# Fitting an antibody to a helical patch on poly(A) polymerase

How can an antibody cover a greasy helix while satisfying the polar groups around it? This site on a Eubacteriales poly(A) polymerase sets leucines, alanines and a tyrosine beside hydroxyls and charged side chains. Burying hydrocarbon is generally favorable, but a polar group that loses its water needs a new partner.

Target sequence: MTLTSHTDFAAFLEAVQQCRGEVLFCTREGDKLNLKSTLSKYLFAALAGNEELLRKGKIVCQFPQDEEKLTHILSASM

Starting antibody Fv: VH: QITLKESGPTLVKPTQTLTLTCSFSGFSLTTPGLAVGWIRQPPGKALEWLALIDADDMKFHTTSLKTRLTISKDTSKNQVVLTMTNMDPVDTATYYCARYDIDLEPLSAYFSIWGQGTTVTVSS VL: ELVLTQPPSVSAAPGQKVTISCSGSSSNIGSFPVSWYQQLPGTAPKLLIYDNSKRASGIPDRFSGSKSGTSATLGITGLQTGDEADYYCGTLDVSTFDPVFGGGTELTVL

The predicted pose of the binder on its target:
């Protein structure tokens, strides 16, 4: 699943915190940010202002139930 | 009182692997928003960040040295370990560990407390 | 090459004021707060300024920091001979996820 600059990042990161498994932001360059980490949240706040970097990565969940939860959040318009 | 201290060999030969340990007290690397990083400084030159590990085991390595660096932690011992493979004379430097603080409100991150440094010479 | 550019050196007489610049880009200073570090001769760096303008504990108010756009500035007033040191700016770069430092500025108090 892919993020945009219109994503409610606060709501998204809160939903990530309540996920059962790992939630990663993965890029083609091989970067993997564990979105439950404080440092990753800090970096992710800056990514919200950079549409190009957001489009280069995708959200990868360990469990399908977590993916469904986050898909619902990402479908919301901001 | 928060302190960090670097330890390890002061002399290594080219091609050898360097292992440095950061021993710290006054904080725990289980506290969200804290991390420990490694920074080096060649004689008479600028600071160069090398690697970072946070309380959630998220790890970052400087891009130019990513394949040579490994960082790990042992939270029960209050230690962070840096390993750097294939040492070369250009890697001669003072190596520092430092605590990195990540605040989310307001957003900021900075190296709050530094160790005294350990000088490593790479020579045959 | 360095991501953050600082002047190699600056100097002024005791009691005077200096500023030290740090130039970056939208991916670093434009996106993240800046910190400043003092390195006295023969010692480890120490934090002076974080969050662009906040002084670390024990740092006198004659040290100040600011940021505008993609540049940051460290100001030192009432210069003392004990201020002779190297000064580094630091921030994050979102394109690499790396902490980055400037090349450093050597302050001489004449």
């Amino acid at each position: 699943m892919t993020l945009t600059s219109h994503t409610d990042f606060a709501a998204f990161l809160e939903a990530v915190q309540q996920c059962r498994g790992e939630v990663l932001f993965c890029t083609r360059e091989g970067d993997k940010l564990n979105l439950k980490s404080t440092l990753s949240k800090y970096l992710f706040a800056a990514l919200a202002g950079n549409e190009e970097l957001l489009r280069k990565g995708k959200i990868v969940c360990q469990f399908p139930q977590d993916e469904e939860k986050l898909t619902h959040i990402l479908s919301a318009s901001m | 009182q928060i302190t960090l201290k670097e330890s390890g060999p002061t002399l290594v030969k080219p091609t050898q692997t360097l292992t440095l340990t950061c021993s710290f007290s006054g904080f725990s690397l289980t506290t969200p928003g804290l991390a420990v990083g490694w920074i080096r400084q060649p004689p008479g030159k600028a600071l160069e960040w090398l690697a970072l590990i946070d309380a959630d085991d998220m790890k970052f390595h400087t891009t130019s040295l990513k394949t040579r660096l490994t960082i790990s932690k042992d939270t029960s011992k209050n230690q962070v370990v840096l390993t750097m493979t294939n040492m070369d004379p250009v890697d001669t430097a003072t190596y520092y560990c430092a605590r990195y603080d990540i605040d989310l409100e307001p957003l900021s991150a900075y190296f709050s407390i530094w160790g005294q440094g350990t000088t490593v010479t790479v020579s045959s | 090459e360095l991501v953050l550019t600082q002047p190699p050196s600056v100097s002024a007489a005791p009691g005077q004021k200096v500023t030290i610049s740090c130039s970056g880009s939208s991916s670093n200073i434009g996106s993240f707060p800046v910190s400043w570090y003092q390195q006295l001769p023969g010692t480890a760096p120490k934090l002076l300024i974080y969050d662009n303008s906040k002084r670390a504990s024990g740092i006198p108010d004659r040290f100040s920091g600011s940021k505008s756009g993609t540049s940051a500035t460290l100001g030192i007033t009432g210069l003392q001979t004990g201020d002779e040191a190297d000064y580094y700016c630091g921030t994050l770069d979102v394109s690499t996820f790396d902490p980055v430092f400037g090349g450093g500025t050597e302050l001489t108090v004449l």

All structures and outcomes here come from computer prediction, with nothing measured at the bench. Residues are numbered sequentially along each chain, and binder residues are marked VH or VL. Each mutant is made from and compared with the template, the best design so far.

## 1. VH A109M

VH Ala109 rests against target Tyr42. Is predicted binding lower or higher after A109M?

Lower. The mutant cannot be placed reliably on the target, so its contacts are unknown. Methionine may be too long for the space beside the ring.

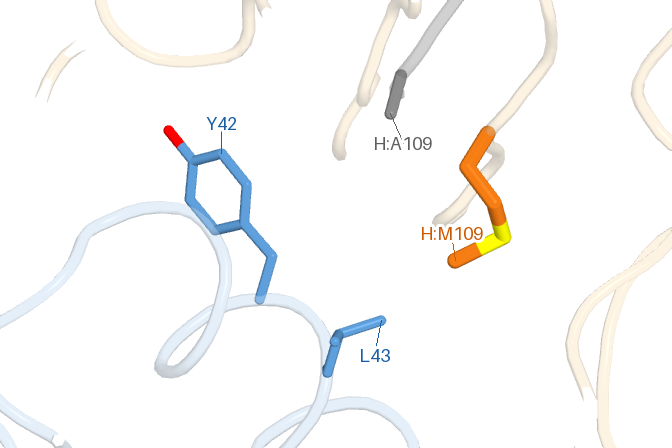
VH A109M near target Tyr42 and Leu43, with the old side chain gray, the new one orange and target residues blue. In every panel, a dashed line is a polar contact in that particular model; some don't hold up in repeat predictions, and the text doesn't count them.

## 2. VH F60T

VH Phe60 lies against target Leu33, Leu39 and Leu43. With F60T, is modelled binding tightened or loosened?

Tightened, by the look of it, and this mutant becomes the template. Threonine makes no lasting target contact, so its contacts do not explain the gain. Removing the bulky ring may let neighboring residues settle better.

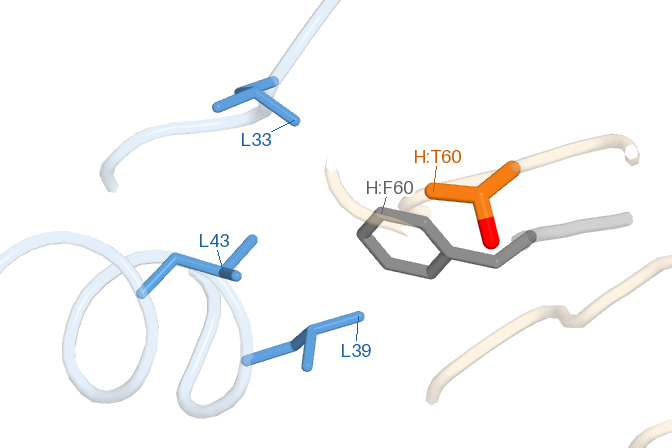
VH F60T beside target Leu33, Leu39 and Leu43.

## 3. VH A109M and VL S31F

VH Ala109 meets target Tyr42, while VL Ser31 grazes target Ala46. May we ask whether this pair of replacements is bad news for predicted binding?

Yes, very bad news. No dependable binding arrangement emerges. The methionine has already hurt on its own, and the phenylalanine may add crowding, though its share is uncertain.

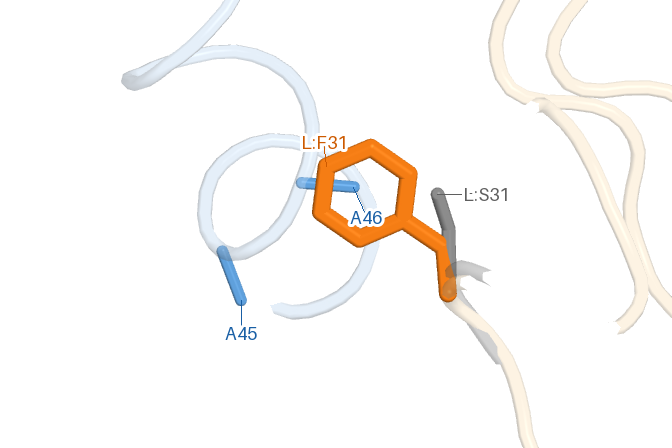
VL S31F laid onto the template's pose, near target Ala45 and Ala46.

## 4. VH G33F/Y100P

The backbone of VH Gly33 hydrogen-bonds to target Thr38, and VH Tyr100 brushes target Leu39. Is computed binding lower or higher after G33F/Y100P?

Much lower, and the model cannot settle on a complex. A ring may not fit where glycine sits, and proline could distort the base of CDR-H3. Either or both could be responsible.

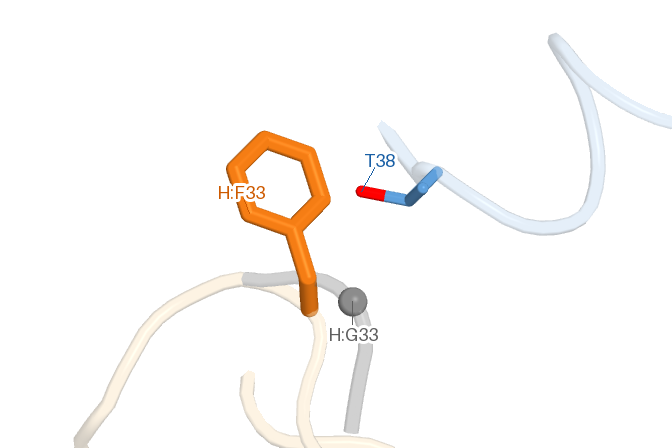
VH G33F laid onto the template's pose, beside target Thr38.

## 5. VH L52V/S108L

VH Leu52 just reaches target Leu39, and VH Ser108 skims target Tyr42. With L52V/S108L, is predicted binding tightened or loosened?

Loosened, it appears. Both new residues keep those faint contacts, and VH Asp54 now presses against target Leu39. These contacts offer no clear reason for the loss.

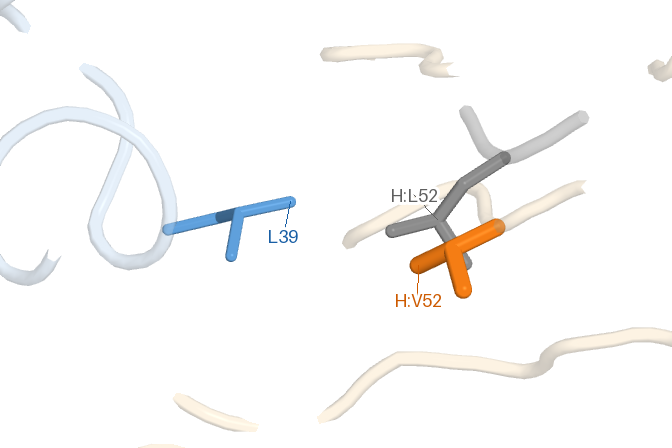
VH L52V beside target Leu39.

## 6. VH M58E/L107N

VH Met58 lies across target Leu33, Ser37, Leu39 and Ser40, while VH Leu107 covers target Tyr42 and Ala45. Is M58E/L107N bad news for modelled binding?

Yes, it is. Glutamate keeps target Ser37 and hydrogen-bonds to Ser40 but leaves both leucines, and asparagine keeps only target Tyr42. VH Asp54 also loses its hydrogen bond to target Ser37. The new bond probably cannot repay the lost one and the lost nonpolar packing.

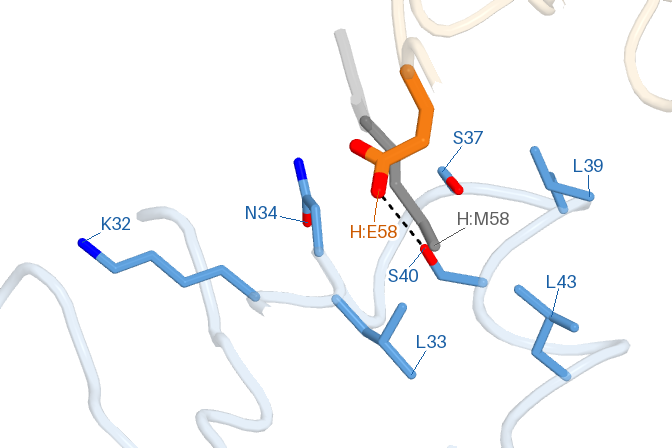
VH M58E among target residues including Leu33, Ser37, Leu39 and Ser40.

## 7. VH I102F

VH Ile102, in CDR-H3, nestles against target Thr38, Leu39 and Tyr42. Is binding expected to be lower or higher after I102F?

Far lower, with no trustworthy placement on the target. Both side chains are hydrophobic, so shape is the likely problem: a broad, rigid ring may not fit where branched isoleucine does.

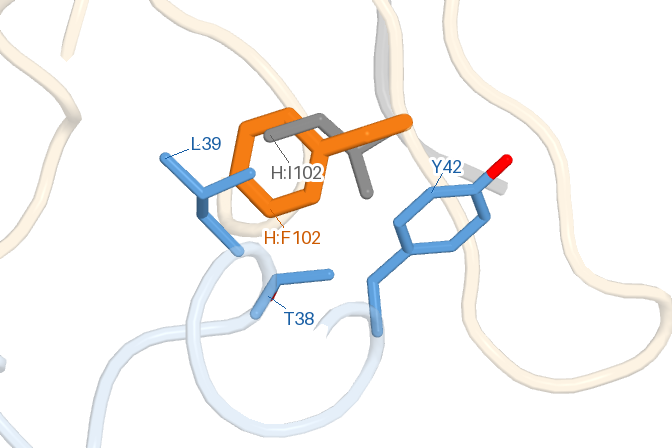
VH I102F laid onto the template's pose, with target Thr38, Leu39 and Tyr42.

## 8. VH S108Y and VL F97L

VH Ser108 grazes target Tyr42, and VL Phe97 contacts target Asp31, Leu33, Leu43 and Leu47. With both replaced, is computed binding tightened or loosened?

Tightened, it seems, and both replacements enter the template. The tyrosine only brushes target Tyr42, while the leucine keeps target Leu47. VH Asp54 gains packing against target Leu39, but VL Phe32 loses target Leu43 and VL Val94 loses target Leu47. A smaller residue in CDR-L3 may let the binder reseat, although neither replacement can be credited alone.

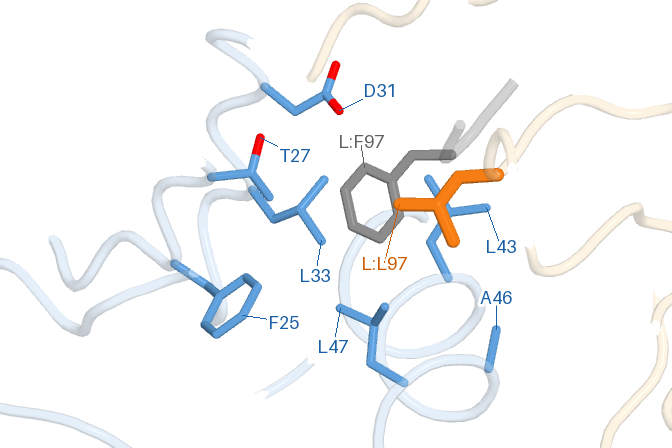
VL F97L among target residues including Asp31, Leu33, Leu43 and Leu47.

## 9. VH D54Y and VL F32V

VH Asp54 hydrogen-bonds to target Ser37 and the backbone of Leu39, and also packs against that leucine. VL Phe32 covers target Tyr42 and Ala46. Might these replacements be bad news for predicted binding?

Yes, severely so. The mutant has no reliable modelled complex. Tyrosine probably cannot reproduce the compact carboxylate's bonds at the start of the target helix, though the valine may contribute too.

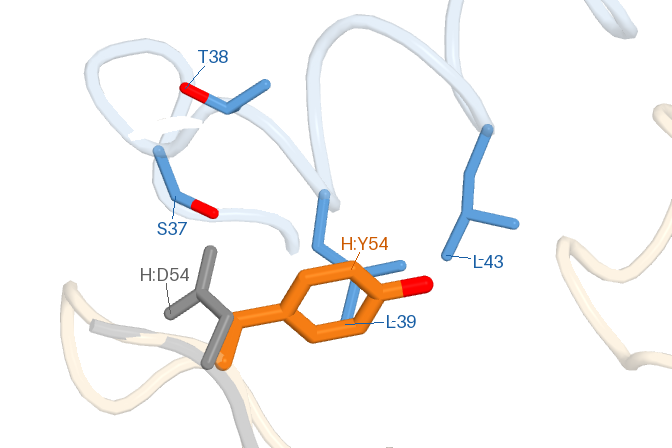
VH D54Y laid onto the template's pose, near target Ser37, Thr38, Leu39 and Leu43.

## 10. VH G33T/D54F

VH Gly33 now only skims target Thr38, while VH Asp54 bonds to target Ser37 and the Leu39 backbone. Is modelled binding lower or higher after G33T/D54F?

Much lower, and the binder's position becomes uncertain. Phenylalanine cannot make aspartate's hydrogen bonds, and threonine may strain a backbone suited to glycine. The effects cannot be separated here.

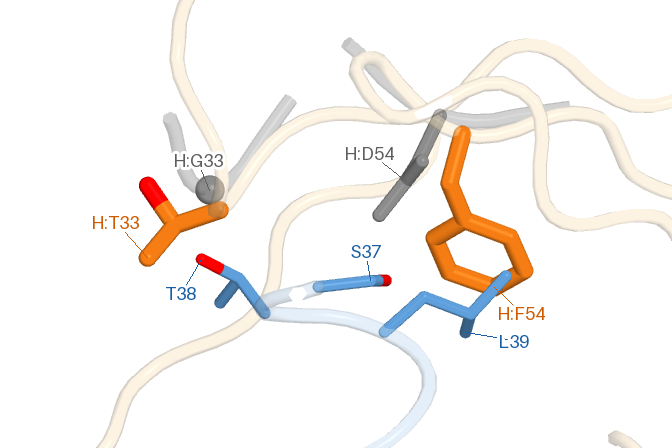
VH G33T/D54F laid onto the template's pose, with target Ser37, Thr38 and Leu39.

## 11. VH Y110M and VL P33A

VH Tyr110 has no consistent target contact, and VL Pro33 just reaches target Tyr42. With these replacements, is predicted binding tightened or loosened?

Seemingly neither, so the template stays. Neither new residue holds a target contact, though VL Leu97 picks up target Leu43. These side chains probably contribute little to the interface.

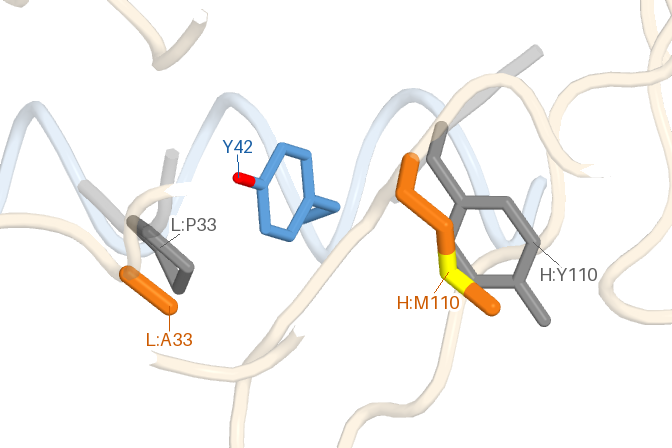
VH Y110M and VL P33A with target Tyr42.

## 12. VL F32N/D98N

VL Phe32 leans on target Tyr42 and Ala46, while VL Asp98 has no regular partner on the target. May we ask whether F32N/D98N is bad news for computed binding?

No, it is good news, and both replacements are carried forward. VL Asn32 only grazes target Ala46, and VL Asn98 remains without a partner. Elsewhere, VH Leu107 gains target Ala46, VL Val94 regains target Leu47, and VL Leu97 reaches target Asp31. Losing the ring may let these aliphatic residues approach, and removing a negative charge could also help.

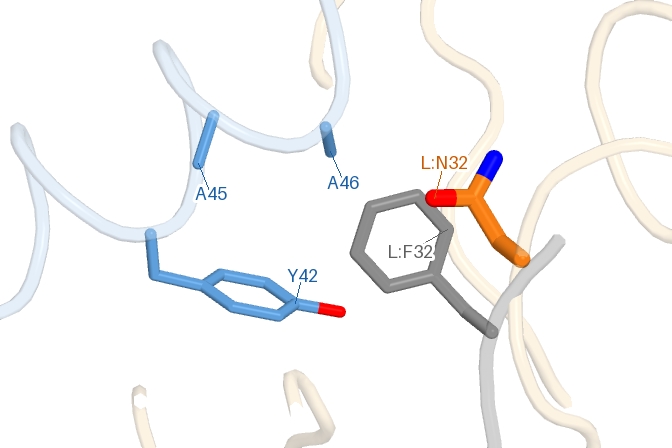
VL F32N beside target Tyr42, Ala45 and Ala46.

## 13. VH D54I and VL S95F

VH Asp54 bonds to target Ser37 and the Leu39 backbone, and VL Ser95 brushes target Leu53. Is predicted binding lower or higher once both are replaced?

Far lower, with no convincing arrangement of the complex. Isoleucine is smaller than the rings tried at this position but has no side-chain hydrogen-bond acceptor. That suggests lost polar bonds matter beyond bulk, although the added phenylalanine clouds the comparison.

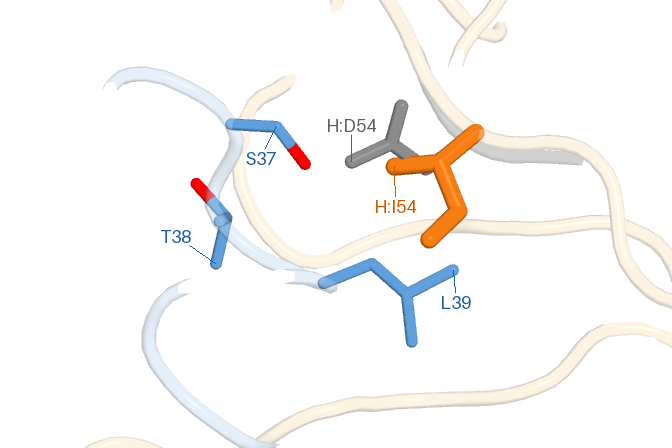
VH D54I laid onto the template's pose, near target Ser37, Thr38 and Leu39.

## 14. VH L104R

VH Leu104 sits against target Thr38, Lys41 and Tyr42. With L104R, is modelled binding tightened or loosened?

Greatly loosened, by the look of it. Arginine gives up that packing and brings a positive charge close to target Lys41. VH Leu107 also loses target Ala46, and VL Val94 loses target Leu47. Leucine can lie along a lysine's hydrocarbon stem, whereas arginine probably repels its charged tip.

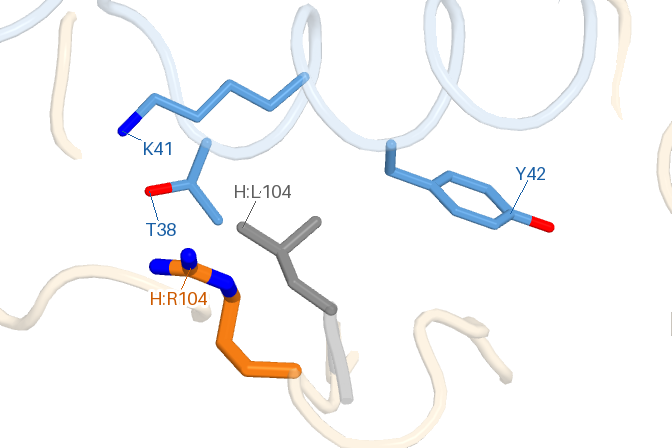
VH L104R beside target Thr38, Lys41 and Tyr42.

## 15. VH D54H and VL L92N

VH Asp54 engages target Ser37 and Leu39, while VL Leu92 rests on target Tyr42 and Leu43. Would this pair of replacements be bad news for predicted binding?

Yes, very bad news. The model finds no dependable fit. Histidine can hydrogen-bond but may lack the required geometry or charge, and asparagine puts a polar amide in a greasy spot. Either could explain the drop.

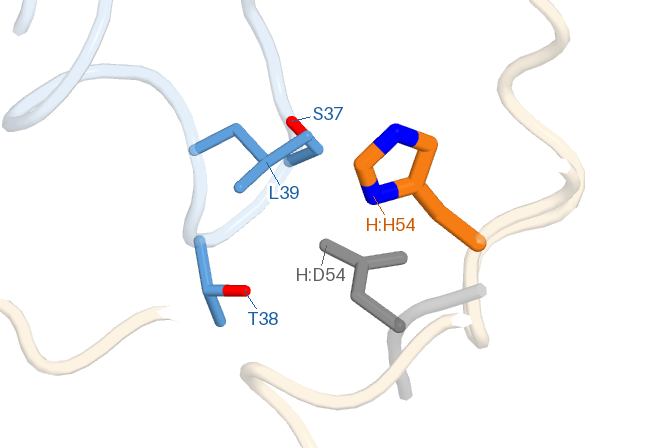
VH D54H with target Ser37, Thr38 and Leu39.

## 16. VL S53N

VL Ser53, in CDR-L2, makes no sustained contact with the target. Is computed binding lower or higher after S53N?

Neither; it is essentially the same, and the template is kept. Asparagine also stays clear of the target, which probably explains why this polar exchange matters so little.

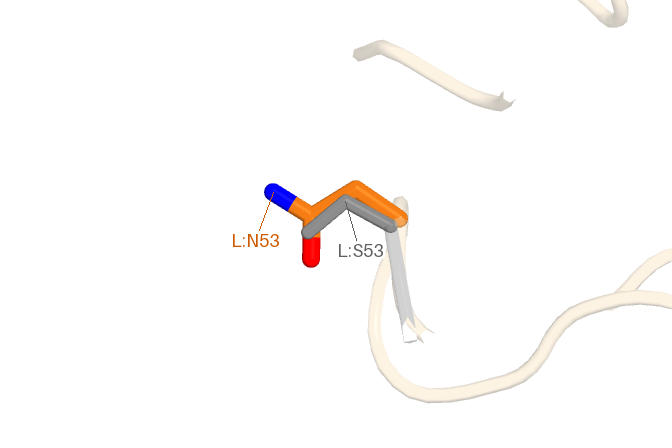
VL S53N, with no target residue close enough to draw.

## 17. VH P32L and VL L97I

VH Pro32 skims target Thr38, and VL Leu97 contacts target Asp31, Leu33 and Leu47. With both replaced, is predicted binding tightened or loosened?

Loosened, apparently. VH Leu32 still only grazes target Thr38, while VL Ile97 keeps target Leu47 but trades Asp31 and Leu33 for Leu43. VH Tyr100 gains packing against target Leu39, and VH Asp56 loses its hydrogen bond to the target's Thr38 backbone. Isoleucine's different branching or a loop relaxed by losing proline could be responsible.

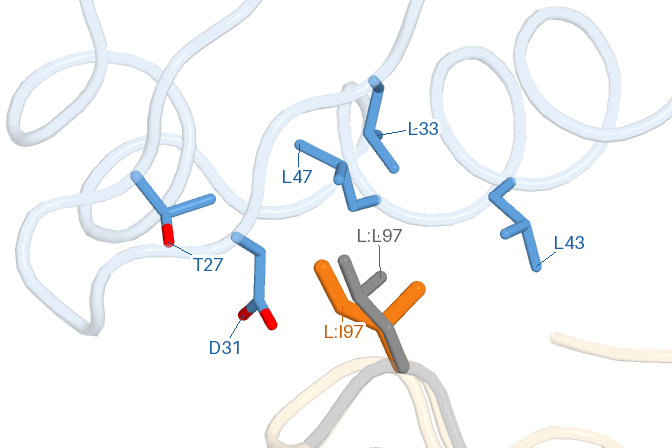
VL L97I among target Thr27, Asp31, Leu33, Leu43 and Leu47.

## What this target wants from a binder

The best design is mutant 12, carrying VH F60T/S108Y and VL F32N/F97L/D98N. It is predicted to bind far better than the start, with moderate confidence in the modelled interface.

Final sequence: VH: QITLKESGPTLVKPTQTLTLTCSFSGFSLTTPGLAVGWIRQPPGKALEWLALIDADDMKTHTTSLKTRLTISKDTSKNQVVLTMTNMDPVDTATYYCARYDIDLEPLYAYFSIWGQGTTVTVSS VL: ELVLTQPPSVSAAPGQKVTISCSGSSSNIGSNPVSWYQQLPGTAPKLLIYDNSKRASGIPDRFSGSKSGTSATLGITGLQTGDEADYYCGTLDVSTLNPVFGGGTELTVL

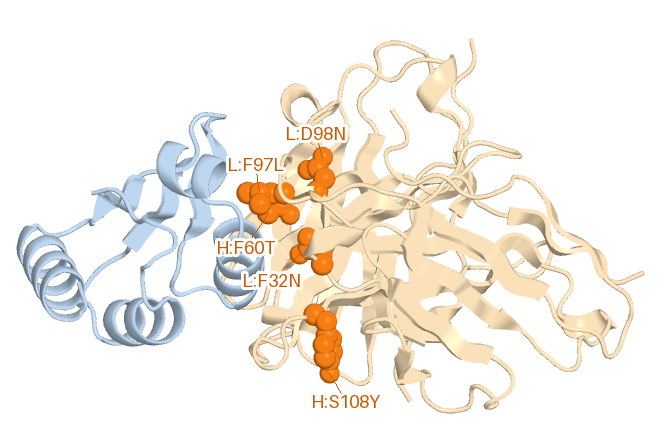
The final complex, with the target pale blue, the binder pale orange and side chains that differ from the start as orange spheres.

The predictions favor aliphatic side chains along the target helix. VH Ile102, Leu104, Leu107 and Ala109 surround target Tyr42 together with VL Leu92, while VL Val94 and Leu97 cover target Leu47. VH Leu52 and Met58 meet target Leu39, with the methionine extending to target Leu33.

At the start of the helix, they favor compact hydrogen-bond acceptors. VH Asp54 bonds to target Ser37 and the Leu39 backbone, and VH Asp56 to the target's Thr38 backbone. Every mutant lacking VH Asp54 fares far worse, although each carries a second replacement. Framework residue VH Lys66 adds a salt bridge to target Asp31, whose value is untested.

The predictions disfavor extra bulk at VH 102 and 109 and positive charge at VH 104, beside target Lys41. Less directly, paired replacements argue against enlarging VH Gly33 or making VH Met58, VH Leu107 or VL Leu92 polar. Touching more of the target is not always an advantage: the favored design has smaller side chains in place of phenylalanine at VH 60, VL 32 and VL 97, though only the first is tested alone.